The surface this nanobody covers combines strands, the side of a helix and nearby loops, with hydrophobic side chains lying among charged ones. It belongs to a resolvase/invertase-type recombinase catalytic domain-containing protein from Rhodospirillales.

Target sequence: MPPKPSAMKPIRAAVYVRYSSDEQRPESVTDQLESCRRLCEAKGWTMVGTYADAAMSGASDNRPEFRRLREDAEAGLFDMVVTESLDRLSRRLADVTGFHDRLTFLRIGLHTVDRGEISPLLAGVLGAIAQSYLDDLRHKSA

Starting nanobody: QVQLQESGGGLVQAGGSLRLSCAASGNTDSIYSMGWYRQAPGKEREFVAAIYNDGDTRYADSVKGRFTISRDNAKNTVYLQMNSLKPEDTAVYYCASNPRKYWGQGTQVTVSS

The predicted pose of the binder on its target:
Amino acid sequence: MPPKPSAMKPIRAAVYVRYSSDEQRPESVTDQLESCRRLCEAKGWTMVGTYADAAMSGASDNRPEFRRLREDAEAGLFDMVVTESLDRLSRRLADVTGFHDRLTFLRIGLHTVDRGEISPLLAGVLGAIAQSYLDDLRHKSA
Amino acid sequence: QVQLQESGGGLVQAGGSLRLSCAASGNTDSIYSMGWYRQAPGKEREFVAAIYNDGDTRYADSVKGRFTISRDNAKNTVYLQMNSLKPEDTAVYYCASNPRKYWGQGTQVTVSS
């Protein structure tokens, strides 16, 4: 799935990383950046910016850099989103599929280090698996 | 940490030219892109032009053919050459990087008819 038609232009990649408060180690962000940088280099993609959030525990969704990433995508400032894995974008895979749908509409690709290109089919399958897991949790009783 | 400083704004008559500069300082090795945005009174800030580390450029449709973005890597400075200026180009012009992570303070460009 090409991110957009172009006349011989290199793909412009935005890198998203997220430091989990549960990980306790700041080098996790640096490792994510390096992994994404190496992917971009191998693909011949030009990094145009990095977006880094500190994850907060619980259900907090205070992610100003993810919000900036979405705004910059709407503004057409890049062709590809690169991250280490889908859970860096959200622990709720339904949110990931919604974001992926929006990127697809904008002709922006989504690529992870651990899975490669994320097609709409793959995102849909992963979203369905995540929903089934949540349904199982709701049916369990204490 | 990156600091951006714009210069070169001013008053110019329609049809004239102006060259804006944006000097970057601080941790400039972390800069992947630099660009220009503008905001006219009562309007939202809009993209004007960008230059990437591979030298490729991108322009808003409204400025293509009139504006040229360029970079002097030795000085960590980006330029916006603005030709054939129109009153509609009147705005505060902001330099930004990565692509909108770091911002300058803005420089006023006023194009009189």

Residues are numbered sequentially along each chain, not by an antibody scheme. All structures and binding changes are a model's predictions, not measurements.

## Mutant 1: K101E

Binder K101, in CDR3, only grazes target T50. Is K101E predicted to be deleterious to binding?

Yes, severely. The model finds no reliable placement for the nanobody, and so slight an original contact does not explain the loss.

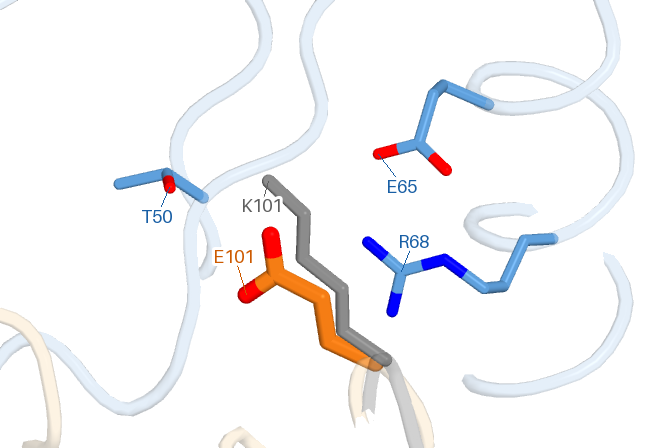
K101E overlaid on the earlier pose, with the old side chain gray, the new one orange and target T50, E65 and R68 blue. In every panel, a dashed line is a polar contact in that particular model; a bond that most other predictions lack is treated as absent in the text.

## Mutant 2: Y32F+N98F

Binder Y32, in CDR1, rests against target M47 and V48, while N98 in CDR3 brushes V48 and G49. Is Y32F+N98F a predicted gain or loss?

Seemingly a large loss, with no dependable complex. Both edits remove polar groups that may matter here, but their effects cannot be separated.

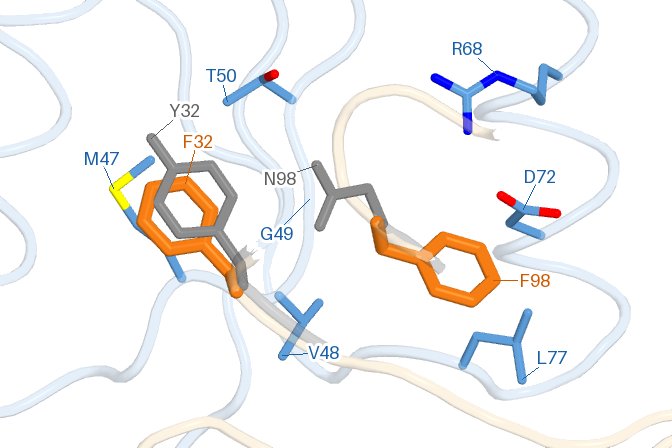
Y32F+N98F on the earlier pose, near target M47, V48 and G49.

## Mutant 3: Y52L+D54A

In CDR2, Y52 lies against target R12 and V48, and D54 forms a salt bridge with R12. Is Y52L+D54A expected to improve on the starting design?

No, it is a long step backward, and the pose becomes uncertain. Removing a ring and a charge together may leave target R12 poorly supported.

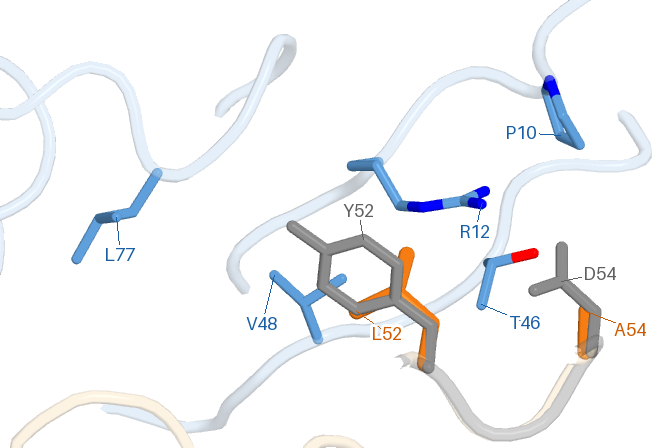
Y52L+D54A on the earlier pose, near target R12, T46 and V48.

## Mutant 4: S33T

S33, in CDR1, touches target V48 and hydrogen-bonds to its backbone. Is S33T a predicted upgrade?

Yes, and it is carried forward. T33 keeps both interactions, although binder framework residue F47 loses contact with target L77. Threonine retains the hydroxyl and adds a methyl group, which may steady the hydrogen bond or improve the fit.

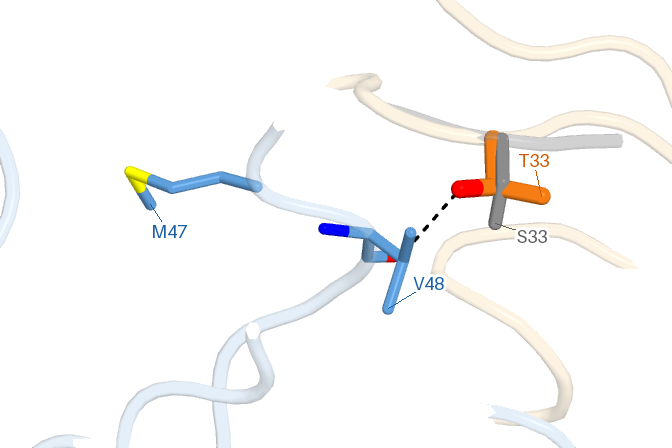
S33T beside target M47 and V48.

## Mutant 5: N53G+D54L

Binder N53 skims target T46, while binder D54 now hydrogen-bonds to T46 as well as pairing with R12. Does the model find N53G+D54L deleterious?

Yes, strongly, relative to the S33T design. No clear binding mode emerges. Glycine may loosen CDR2, and leucine can make neither of the aspartate's polar interactions.

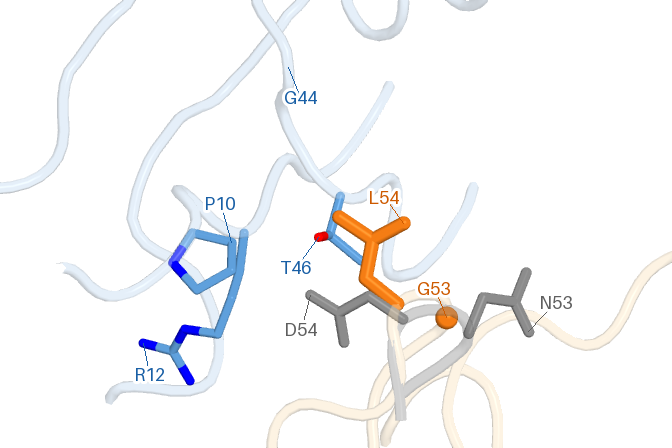
N53G+D54L with target R12, G44 and T46.

## Mutant 6: N98H

Binder N98 now sits against target G49, and its backbone hydrogen-bonds to target R68. Should we expect a gain or a loss from N98H?

Neither: the prediction is a wash, so N98 stays. H98 keeps the backbone bond, which plausibly explains the tolerance, but loses G49. In CDR2, Y52 gains contact with target T46 and R58 with target R12, while D56 lets go of R12 and R58 loses its bond to target G76.

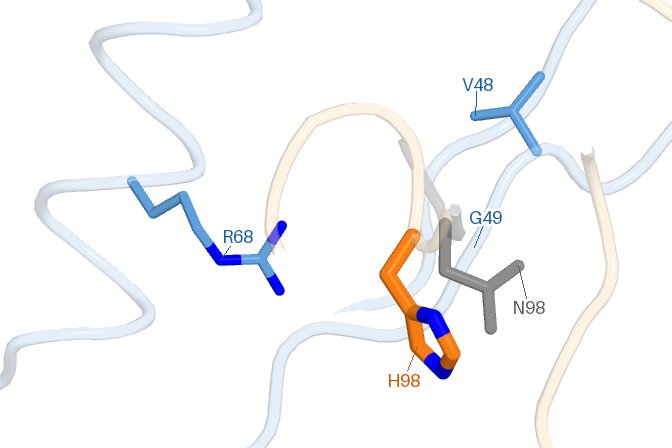
N98H beside target V48, G49 and R68.

## Mutant 7: R58E+K101D

R58, in CDR2, hydrogen-bonds to the backbone of target G76. Binder K101 now leans on target R68, though both are positive. Is R58E+K101D a computed improvement over the best design so far?

No, it is a major setback, with no trustworthy pose. An acid near target R68 looks sensible, so the cost may lie in replacing R58 or in aspartate's short reach.

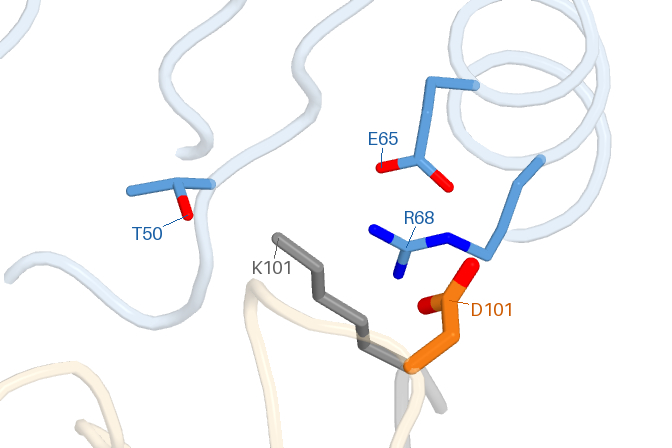
K101D on the earlier pose, near target T50, E65 and R68.

## Mutant 8: P99K+R100G

In CDR3, P99 and R100 both contact target L77. R100 also forms a salt bridge with target D72 and hydrogen-bonds to the backbone of E71. Is P99K+R100G an upgrade?

No, it is a steep predicted downgrade, and the nanobody has no settled position. Glycine cannot replace arginine's contacts, and both edits probably make the loop more flexible.

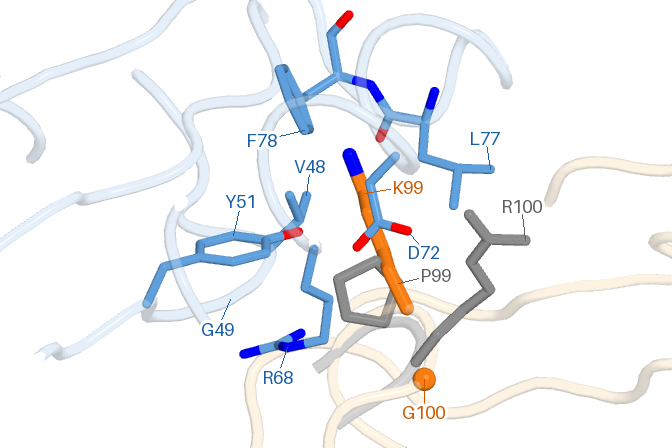
P99K+R100G on the earlier pose, near target R68, D72 and L77.

## Mutant 9: Y52S

The ring of binder Y52 still lies against target R12 and V48. Is Y52S expected to harm binding?

Yes, greatly, leaving no convincing complex. This edit isolates position 52, and suggests that a hydroxyl on a short side chain cannot replace the ring's broad surface.

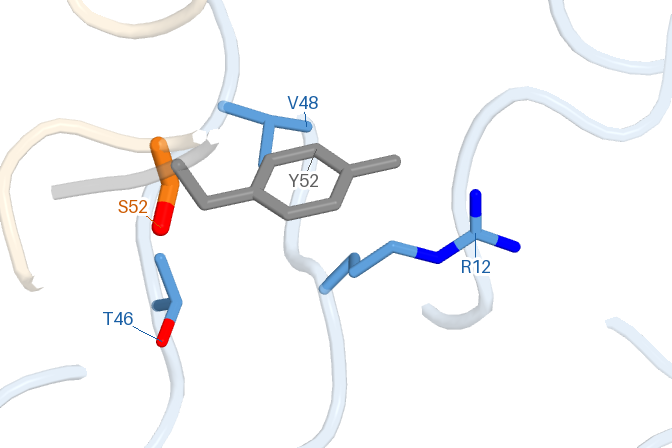
Y52S with target R12, T46 and V48.

## Mutant 10: T33Y+N53Y

Binder T33 hydrogen-bonds to the backbone of target V48, while binder N53 hardly reaches target T46. Is T33Y+N53Y a modelled gain or loss?

Apparently a heavy loss, without a reliable pose. Tyrosine is probably too long to make threonine's backbone bond, though crowding at position 53 could also contribute.

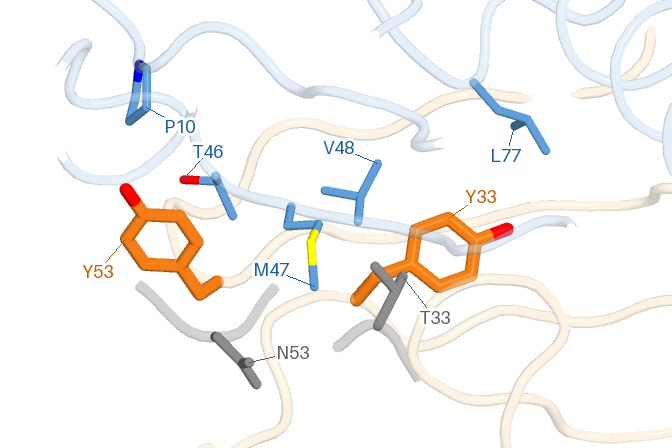
T33Y+N53Y beside target T46, M47 and V48.

## Mutant 11: D56E+K101E

D56, in CDR2, touches target R12 and forms a salt bridge with it. Binder K101 lies against the like-charged target R68. Is D56E+K101E a predicted improvement?

Yes, and both edits join S33T. E56 contacts target P10 and R12 without the salt bridge. E101 still meets target R68, though it lies near the negative E65, and binder R58 loses its bond to target G76.

Relieving repulsion with R68 may help, as may the longer reach to P10. Yet K101E alone does badly in the starting design, so its effect seems to depend on T33, E56 or both.

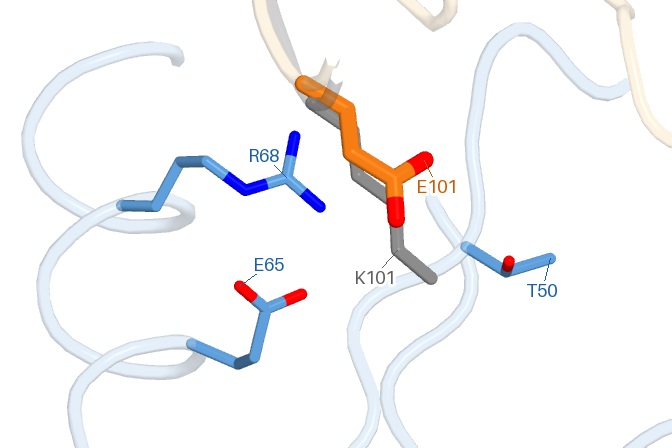
K101E with target T50, E65 and R68.

## Mutant 12: D54N+R58N

Binder D54 pairs with target R12, and touches and hydrogen-bonds to T46. Binder R58 now forms a salt bridge with target D79 but sits near the positive R12. Is D54N+R58N an upgrade on the best design so far?

Yes, a predicted upgrade, and both edits are kept. N54 retains only its packing against target T46, and N58 lightly brushes target K9 and R12. Both salt bridges disappear, so easing repulsion near R12 may outweigh them, but neither edit can be credited alone.

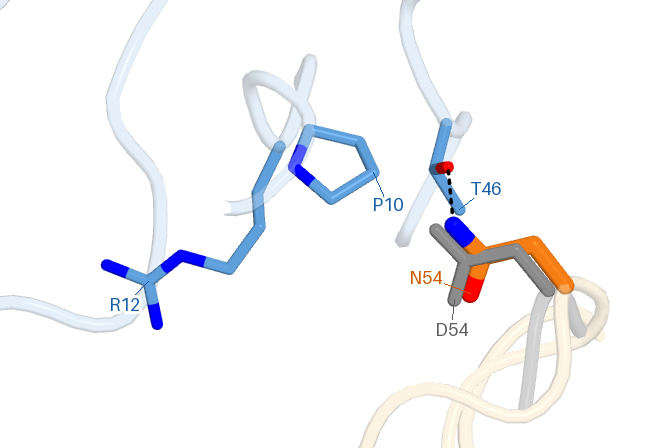
D54N beside target P10, R12 and T46.

## Mutant 13: Y32V

Binder Y32 now spans target M47, V48, G49 and T50. Is Y32V computed to be deleterious?

Yes, markedly, and the model cannot place the nanobody with confidence. Valine is hydrophobic but probably too small to cover this stretch, and it lacks tyrosine's hydroxyl.

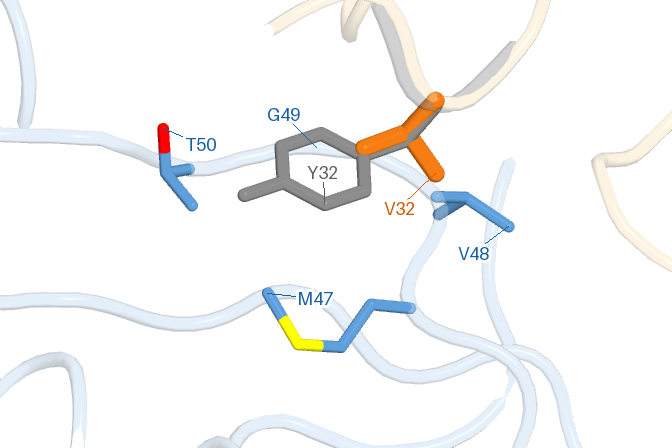
Y32V on the earlier pose, along target M47 to T50.

## Mutant 14: T33V+N58L

Binder T33 holds target V48 by packing and a backbone hydrogen bond, while binder N58 just reaches target K9 and R12. Does T33V+N58L come out as a gain or a loss?

A large predicted loss, with the pose unresolved. Valine has threonine's shape without its hydroxyl, which points to the hydrogen bond, although leucine beside two positive residues may also cost something.

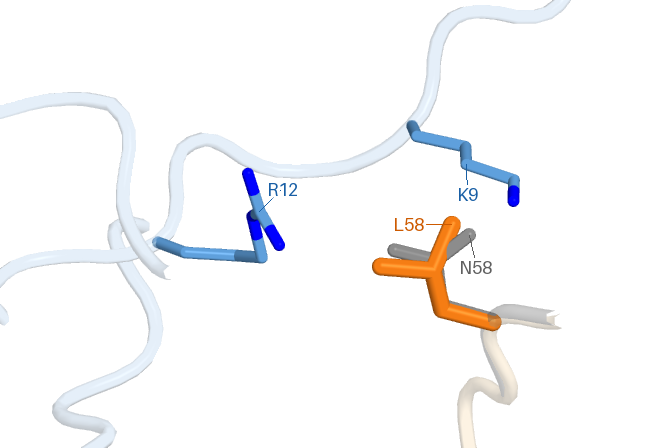
N58L on the earlier pose, near target K9 and R12.

## Mutant 15: Y52E

Binder Y52 now hydrogen-bonds to target R12 while resting on both R12 and V48. Is Y52E expected to be an improvement?

No, it falls far behind and gives no credible complex. Glutamate could in principle pair with R12, but charge seems a poor substitute for a ring beside the hydrophobic V48.

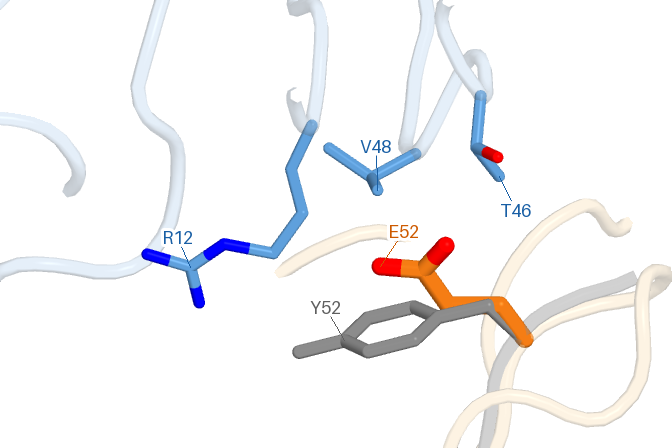
Y52E on the earlier pose, near target R12, T46 and V48.

## Mutant 16: Y52L+N54D

Binder Y52 bridges target R12 and V48, and binder N54 touches target T46. Is Y52L+N54D a modelled upgrade?

No, it is a sharp downgrade, with no well-defined pose. Earlier designs accommodate D54, so losing the tyrosine is the likelier cause.

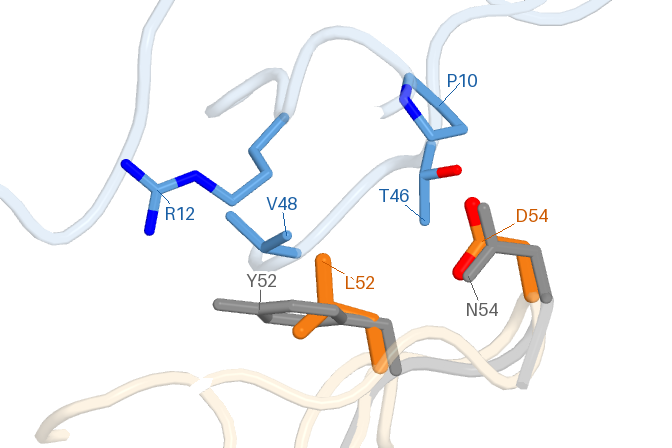
Y52L+N54D on the earlier pose, near target R12, T46 and V48.

## Mutant 17: Y52L+T57V

In CDR2, Y52 engages target R12 and V48, whereas T57 only grazes target K9. Is Y52L+T57V predicted to hurt binding?

Yes, badly, and the placement is again uncertain. T57V may contribute, but every mutant lacking Y52 fares poorly, suggesting that leucine cannot replace its flat ring and hydroxyl.

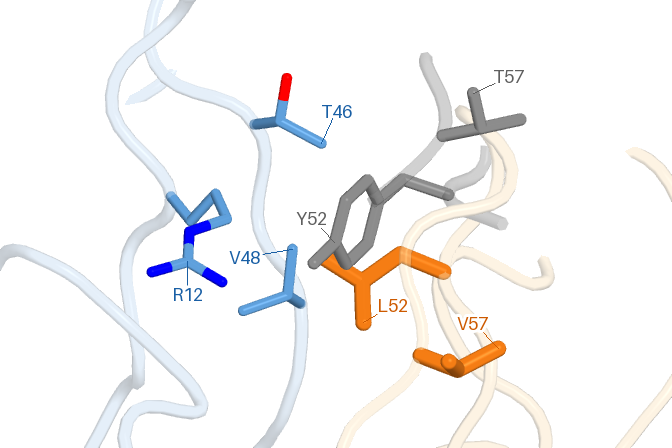
Y52L+T57V with target R12, T46 and V48.

## The resulting design

The best design overall is mutant 12, which carries S33T+D54N+D56E+R58N+K101E. Its predicted binding is far better than that of the starting nanobody, with moderate confidence in the modelled interface.

Final sequence: QVQLQESGGGLVQAGGSLRLSCAASGNTDSIYTMGWYRQAPGKEREFVAAIYNNGETNYADSVKGRFTISRDNAKNTVYLQMNSLKPEDTAVYYCASNPREYWGQGTQVTVSS

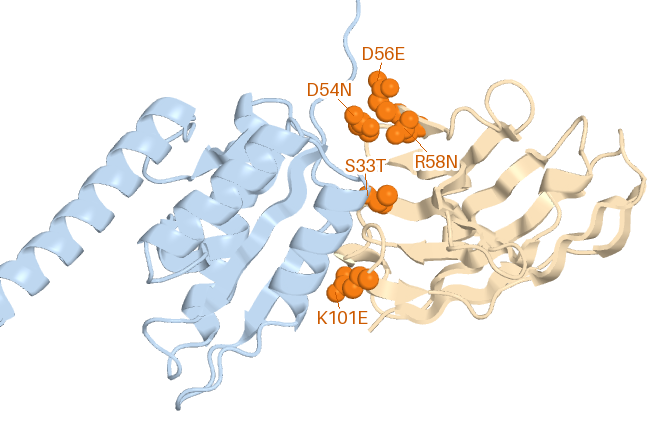
The final complex, with the target pale blue, the binder pale orange and side chains that differ from the start as orange spheres.

The predictions favor a binder centered on target V48, with tyrosine at binder position 32 covering target M47 to T50, threonine at 33 bonding to the V48 backbone, and tyrosine at 52 spanning V48 and R12. In CDR3, they favor keeping P99 and R100 against target L77, with the arginine also engaging target E71 and D72. Binder position 98 bonds through its backbone and accepts asparagine or histidine.

Around this core, the model prefers polar side chains in particular combinations: binder E56 with E101, and N54 with N58, even at the expense of salt bridges. It disfavors shrinking either tyrosine and introducing E101 alone into the starting design. On the less direct evidence of paired edits, it also argues against a bulky or hydroxyl-free side chain at 33, a nonpolar one at 54, and replacing P99 and R100 together.